Researcher: The target is a TPM domain-containing protein from Spirochaetia.

Target sequence: MSWRRFFRHFFYRFRTIHSSFSKESLERITQAITESEKEHDAELVFALESAISPLVALRGYSARERSIDVFSQLRVWDTEKNSGVLLYLLLADHDIEILVDRGINALTKPGDWEAICRAMEGNFREGKFEEGVKLGIFEITKILKKYFPKTTGDKNEIPNRPVIL

Starting minibinder: MREEIARIARERGVEALGPDPDELARRVEDNPSGVHVAVAQSDKSDEYLVIVVRGDGSDLLLAVANSPEDAVEKARELIARI

Co-folded model of the target and the binder:
């Protein structure tokens, strides 16, 4: 039980995401995802959430557990090749999670995604939120390009805009 | 609003907490059997989140208010119910 986490989520709950991500920053991130998807046949979703319920946060519900729910809610599993990737940021905790579907998980190592998360979190600690997300998109794209290179005619199966929860 | 909520809290033996999350957590942890009230203001809207908690987590009440005056009334109601 963490009262620090409770009050952090209590105050972030009504905080606008634009204190960390201007509308212009979100548009640049959308463009980065769009350019990424020109290089691979996977689907990359960025989801952004300011805070979860303070009660749920107090009881230890993790950003990882939340990201699993978000993956399902956003239907990131709904791709032909099971090649969806969720990049989930919980702002109150500065916590970034990368979840990959079965098609990607079968071809990669657990440490591949963890290294990317650590690099992104370094930027978040400096208040460089857009830069951190763009770094993550860039590094994820390098892995996706290797295993799911772009083929002619593939559809974009999931919207490219950041999902604000 | 905060002064009025503090007055109401003091009348009922409830600790009114300031806006610093780390100080809030410390104060609650220092008095786990005590009752505490806190208010957060939205920067998205004119909404306020009012919370009343017992420090051991046994009681927790929340309300959304639409003005400083409503936040005071919500605090009064929640303090009375705990």
């Amino acid at each position: 039980m963490s009262w620090r986490r409770f009050f952090r989520h209590f105050f972030y709950r009504f905080r606008t995401i634009h204190s960390s991500f201007s509308k212009e920053s979100l548009e640049r991130i959308t463009q980065a995802i769009t350019e990424s998807e020109k290089e691979h046949d996977a689907e990359l979703v960025f989801a952004l959430e300011s805070a979860i319920s303070p009660l749920v946060a107090l009881r230890g519900y993790s950003a990882r557990e939340r990201s699993i729910d978000v993956f399902s809610q956003l239907r990131v599993w709904d791709t032909e090749k099971n090649s969806g990737v969720l990049l989930y940021l919980l702002l109150a905790d500065h916590d970034i999670e990368i979840l990959v579907d079965r098609g990607i998980n079968a071809l990669t190592k657990p440490g591949d995604w963890e290294a990317i998360c650590r690099a992104m979190e370094g930027n978040f600690r400096e208040g460089k939120f857009e830069e951190g997300v763009k770094l993550g998109i860039f590094e994820i794209t390098k892995i996706l390009k290797k295993y799911f290179p772009k083929t002619t005619g593939d559809k974009n199966e999931i919207p490219n805009r950041p999902v604000i929860l | 609003m905060r002064e009025e909520i503090a007055r109401i809290a003091r009348e009922r033996g409830v600790e009114a907490l300031g806006p610093d999350p780390d100080e809030l957590a410390r104060r609650v942890e220092d008095n786990p059997s005590g009752v505490h009230v806190a208010v957060a203001q939205s920067d998205k809207s004119d909404e306020y989140l009012v919370i009343v908690v017992r420090g051991d987590g046994s009681d927790l009440l929340l309300a959304v208010a639409n003005s400083p005056e409503d936040a005071v009334e919500k605090a009064r109601e929640l303090i009375a119910r705990i």

Modeller: All structures and binding outcomes here are computer predictions, not measurements.

Researcher: Binder loop residue D43 touches target R15 and T16 and hydrogen-bonds to the backbone of F14 and T16. What does D43Y do?

Modeller: It ranks worse than the start, which remains the baseline. The variant cannot be placed reliably, so its contacts are unknown. A bulky ring may disturb the close approach of the two backbones.

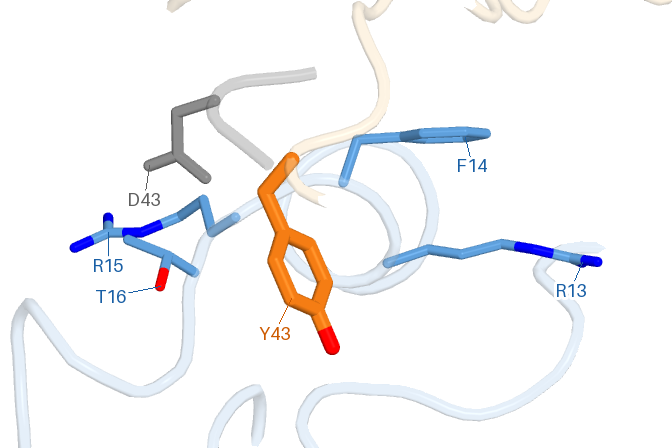
D43Y near target R13, F14, R15 and T16, with the old side chain gray, the new one orange and target residues blue. Only one of the repeated predictions is pictured each time, with dashes for its possible hydrogen bonds; the description keeps to bonds found in a majority of the models.

Researcher: What about P19I, at a loop proline that only grazes target F11?

Modeller: That ranks worse, with no dependable binding arrangement. Proline contributes little contact here, so its rigidity may be what matters.

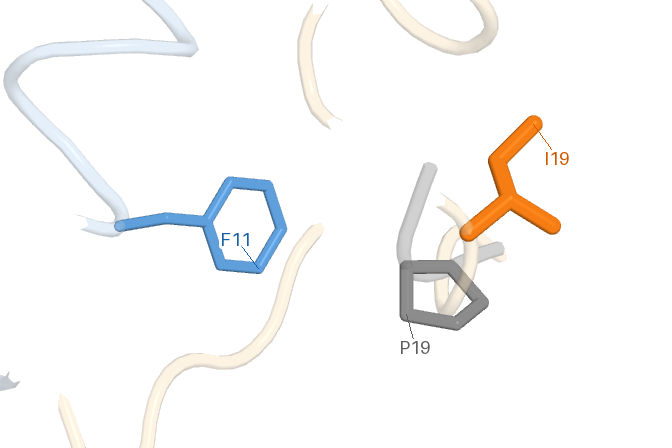
P19I beside target F11.

Researcher: L60, on the binder's fourth strand, rests against target F6. How does L60V fare?

Modeller: It ranks better and becomes the baseline. Valine keeps F6 and also meets target L55. Its shorter, branched side chain suits a strand and may let the surfaces fit more closely.

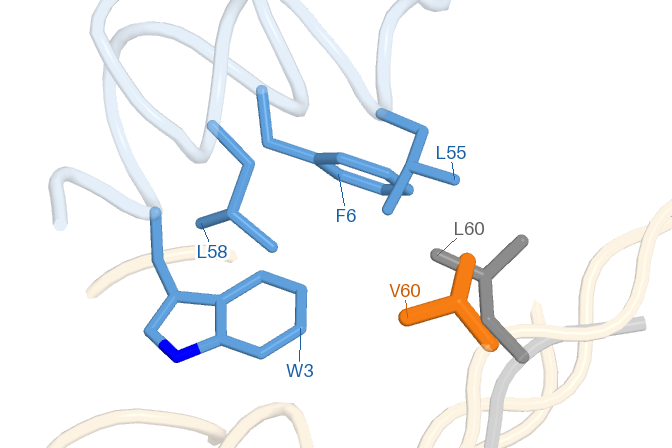
L60V with target W3, F6, L55 and L58.

Researcher: R54M changes a third-strand arginine that hardly reaches target W3.

Modeller: The variant ranks worse and has no trustworthy placement. Contacts don't explain this, though the charge might support the binder's own fold.

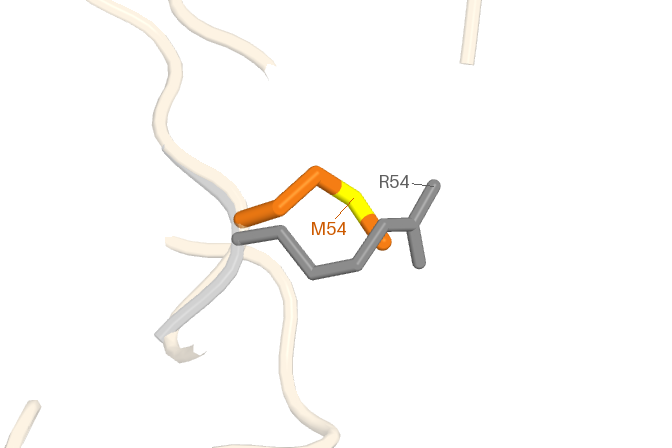
R54M, with no target residue near enough to show.

Researcher: In the binder's second helix, L24 lies against target F7 and F11. What happens with L24A?

Modeller: The ranking improves, so this mutation joins L60V. Alanine touches only F7. Binder L17 gains target F7 and binder P21 gains target R8, while binder K44 loses target R15. Removing bulk may let the helix settle differently against the target.

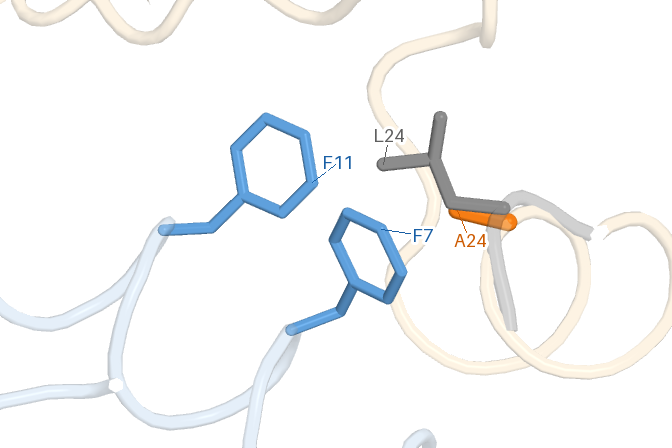
L24A beside target F7 and F11.

Researcher: L17, on the first strand, now touches target F7. And L17F?

Modeller: It ranks far worse than the baseline. The ring still meets F7, and binder P19 gains target F11, but binder E29 loses target W3 and binder D43 loses its hydrogen bond to target T16. Such scattered losses suggest that the larger residue shifts the whole interface.

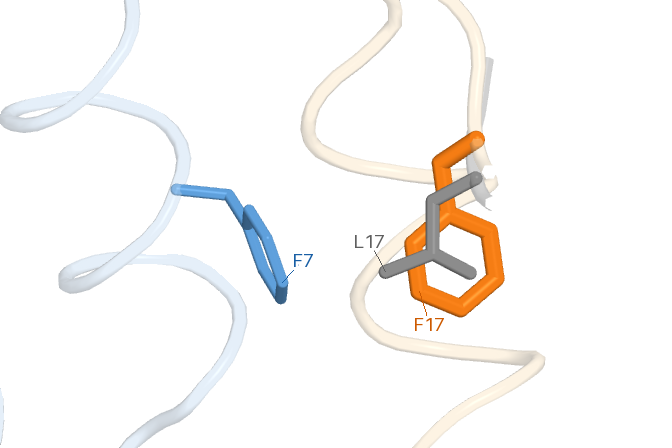
L17F next to target F7.

Researcher: How does K44V compare? That loop lysine contacts target T16.

Modeller: It ranks better and is carried forward. Valine touches the same T16, so the contacts offer no clear explanation. A less flexible side chain may suit this loop.

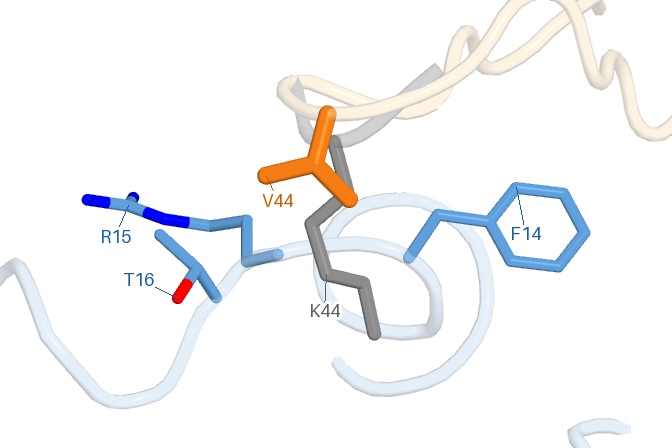
K44V with target F14, R15 and T16.

Researcher: V28 sits in the second helix against target W3 and F7. What does V28I give?

Modeller: A far worse ranking. Isoleucine keeps both partners, but neighbouring binder E29 loses W3. There may be no room for even one extra carbon against these rings.

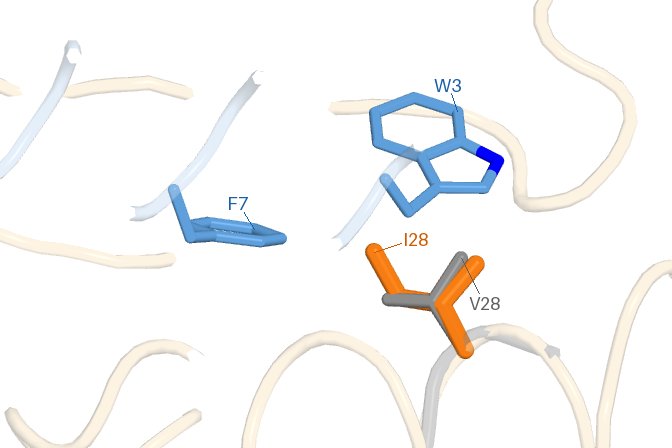
V28I beside target W3 and F7.

Researcher: E29 itself leans on target W3. What about E29F?

Modeller: This also ranks far worse. Phenylalanine makes no consistent contact with the target. Glutamate's flexible chain can probably lie along the tryptophan in a way that a rigid ring cannot.

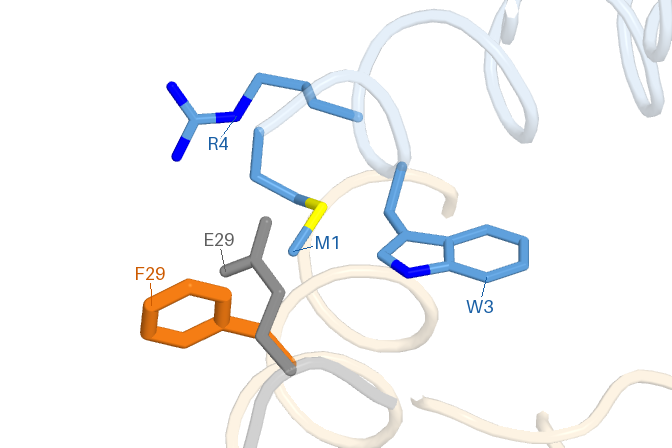
E29F with target M1, W3 and R4.

Researcher: A38F replaces a second-strand alanine that touches target F10.

Modeller: It falls far below the baseline. The ring reaches target F7 as well as F10, but binder P21, D43 and E47 stop packing against target R8, T16 and F14, respectively. It may act as a wedge, adding contact locally while separating the surfaces elsewhere.

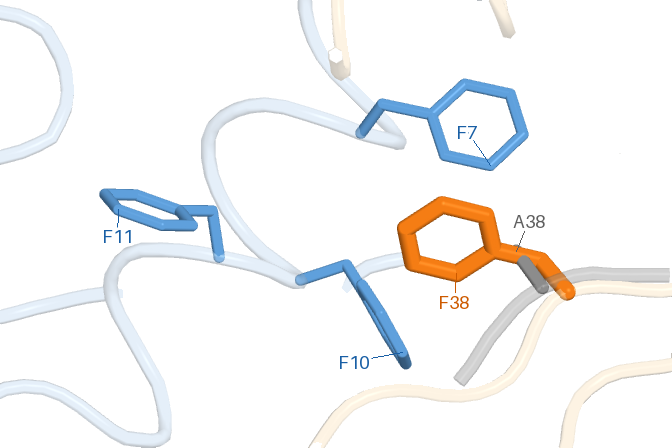
A38F among target F7, F10 and F11.

Researcher: D22, in the second helix, forms a salt bridge with target R4. How does D22Y do?

Modeller: It ranks worse. Tyrosine lies against R4, and the backbone of binder G57 gains a hydrogen bond to target R59. Apparently these do not make up for the lost charge pairing.

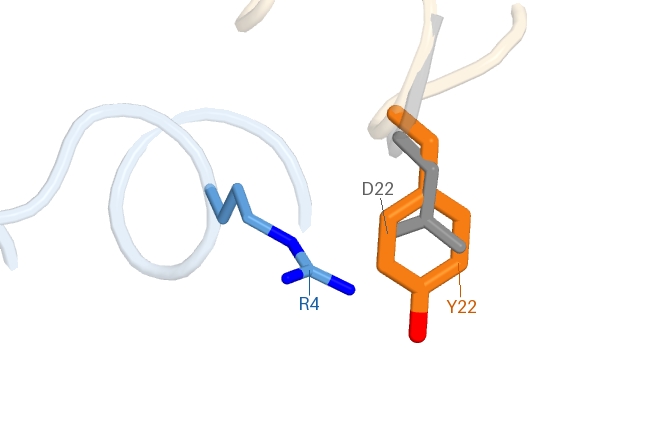
D22Y beside target R4.

Researcher: And S42V, where the loop serine contacts target F14?

Modeller: The ranking is worse. Valine retains F14, but binder E47 loses it, and target T16 loses both its hydrogen bond from binder D43 and its contact with binder V44. A branched side chain may distort this loop.

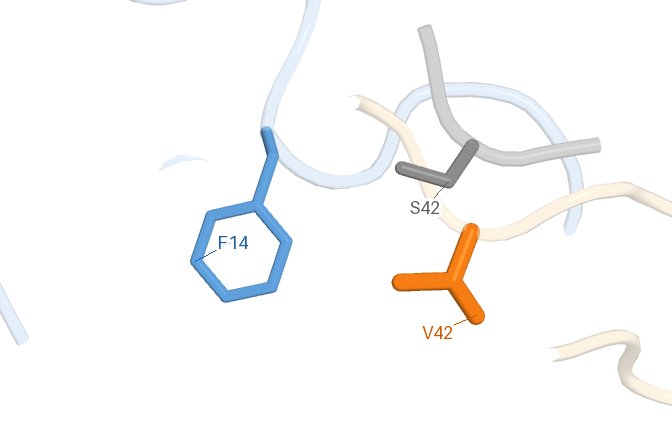
S42V next to target F14.

Researcher: V53, on the third strand, meets target W3 and F6. What does V53T do?

Modeller: It ranks worse. Threonine keeps only W3, and binder D43 no longer packs against target T16. Since the size is similar, the likely cost is putting a hydroxyl into a hydrophobic patch.

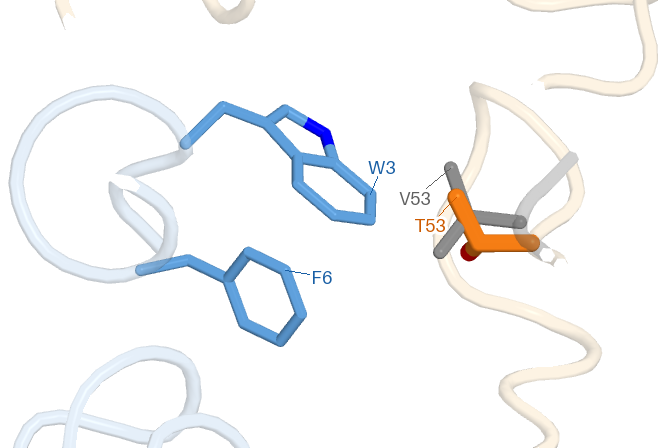
V53T with target W3 and F6.

Researcher: E47R reverses the charge of a loop residue resting on target F14.

Modeller: The ranking is about level, and the baseline keeps glutamate. Arginine still touches F14, binder S42 gains a hydrogen bond to that residue's backbone, and binder L49 reaches target R13. Charge seems to matter little here, perhaps because either side chain can lay its carbons against the ring.

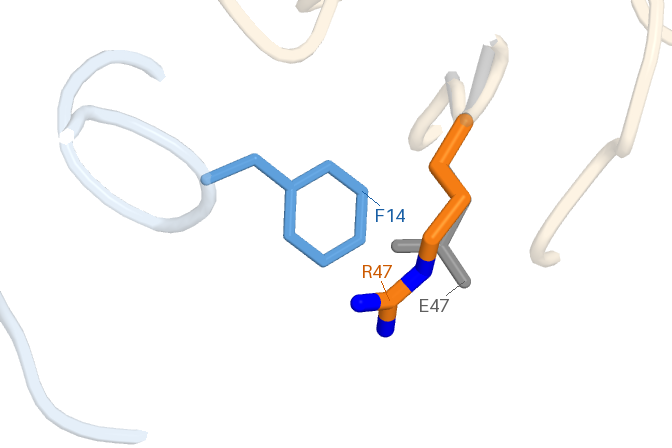
E47R beside target F14.

Researcher: What about I51A with G57A? I51, on the third strand, contacts target F6, F7 and F10, while loop residue G57 just brushes target M1 and W3.

Modeller: Together they rank better, and both enter the baseline. A51 keeps F6 and F10, and A57 now rests against M1 and W3. Binder S42 hydrogen-bonds to the backbone of target F14, while binder L49 and L62 gain target R13 and F10, respectively. One mutation may make room as the other fills a gap, but neither can be credited separately.

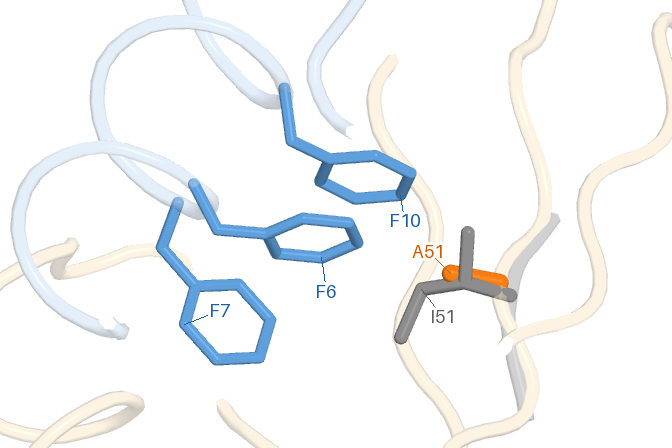
I51A with target F6, F7 and F10.

Researcher: P21, in the second helix, touches target F7, R8 and F11. How does P21I fare?

Modeller: It ranks about the same, so proline stays. Isoleucine keeps those partners, and binder P19 gains F11. The proline ring does not seem essential.

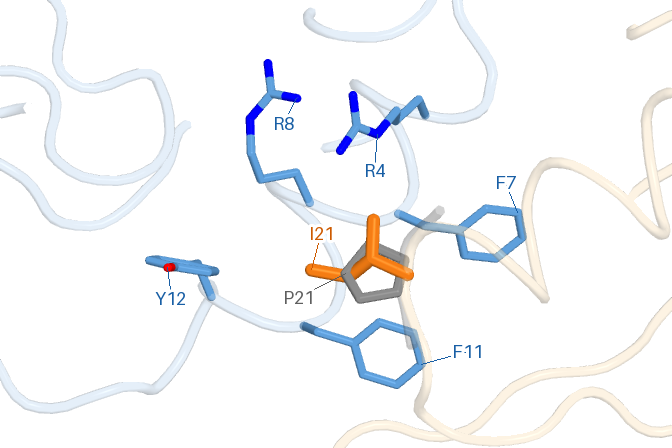
P21I with target R4, F7, R8, F11 and Y12.

Researcher: Take A38R with V50I. A38 contacts target F10, which V50 on the third strand scarcely reaches.

Modeller: The pair ranks worse. R38 meets target F7 and F10, while I50 remains marginal. Binder D43 gains a backbone hydrogen bond with target F14, but binder A40 loses target F11. Crowding at position 38 would agree with A38F, although V50I may also contribute.

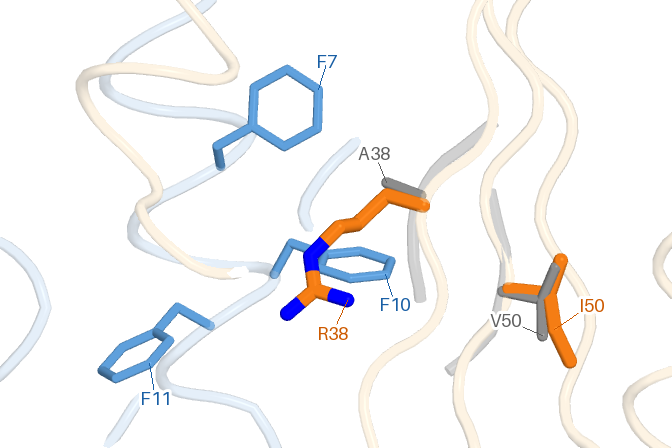
A38R and V50I with target F7, F10 and F11.

Researcher: What if P21, still against target F7, R8 and F11, is changed by P21E?

Modeller: The ranking is essentially unchanged, and the baseline stands. Glutamate keeps F7 and R8 and forms a salt bridge with R8, but gives up F11. The gain and loss may cancel.

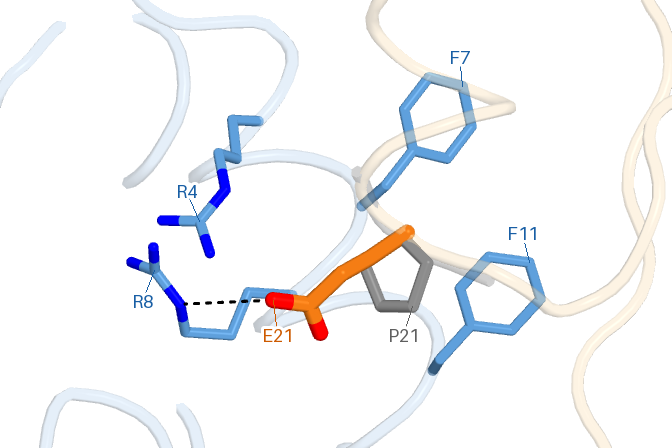
P21E with target R4, F7, R8 and F11.

Researcher: Which design ranks best overall?

Modeller: The one carrying L24A, K44V, I51A, G57A and L60V. It ranks far better than the start, and its interface is predicted with confidence.

Final sequence: MREEIARIARERGVEALGPDPDEAARRVEDNPSGVHVAVAQSDVSDEYLVAVVRGDASDVLLAVANSPEDAVEKARELIARI

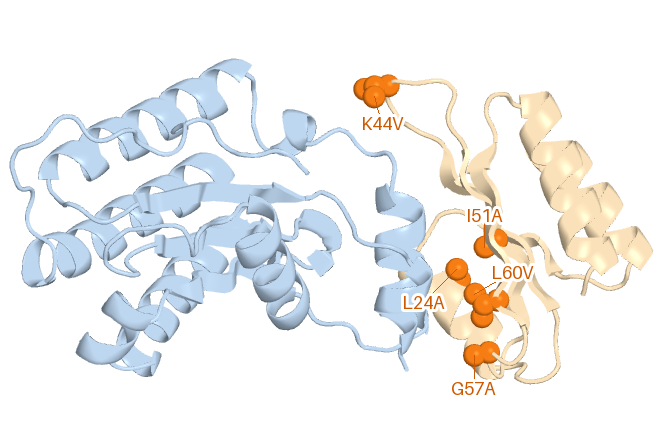
The final complex, with the target pale blue, the binder pale orange and side chains that differ from the start as orange spheres.

Researcher: What does this target want from a binder?

Modeller: The predictions favor a compact hydrophobic surface that leaves room for the target's aromatic W3, F6, F7, F10 and F11. On the binder, that means alanine at 24 and 38, valine at 28, 53 and 60, and leucine at 17. Alanines at 51 and 57 are favored as a pair.

Around that surface, they favor binder D22 pairing with target R4, and binder E29 lying along target W3, which also hydrogen-bonds to the backbone of binder G55. In the binder's loop, S42 and D43 supply small polar residues that bond to the target backbone at F14 and T16, with valine preferred over lysine at 44. Binder positions 21 and 47 tolerate the substitutions tried.

The predictions argue against added bulk at binder positions 17, 28 and 38, aromatic rings in place of the acids at 22, 29 and 43, valine at 42 and a hydroxyl at 53. Binder P19 and R54 are worth keeping despite their slight contact. An added contact alone is a poor guide, because a larger side chain can reach another target residue while costing contacts across the interface.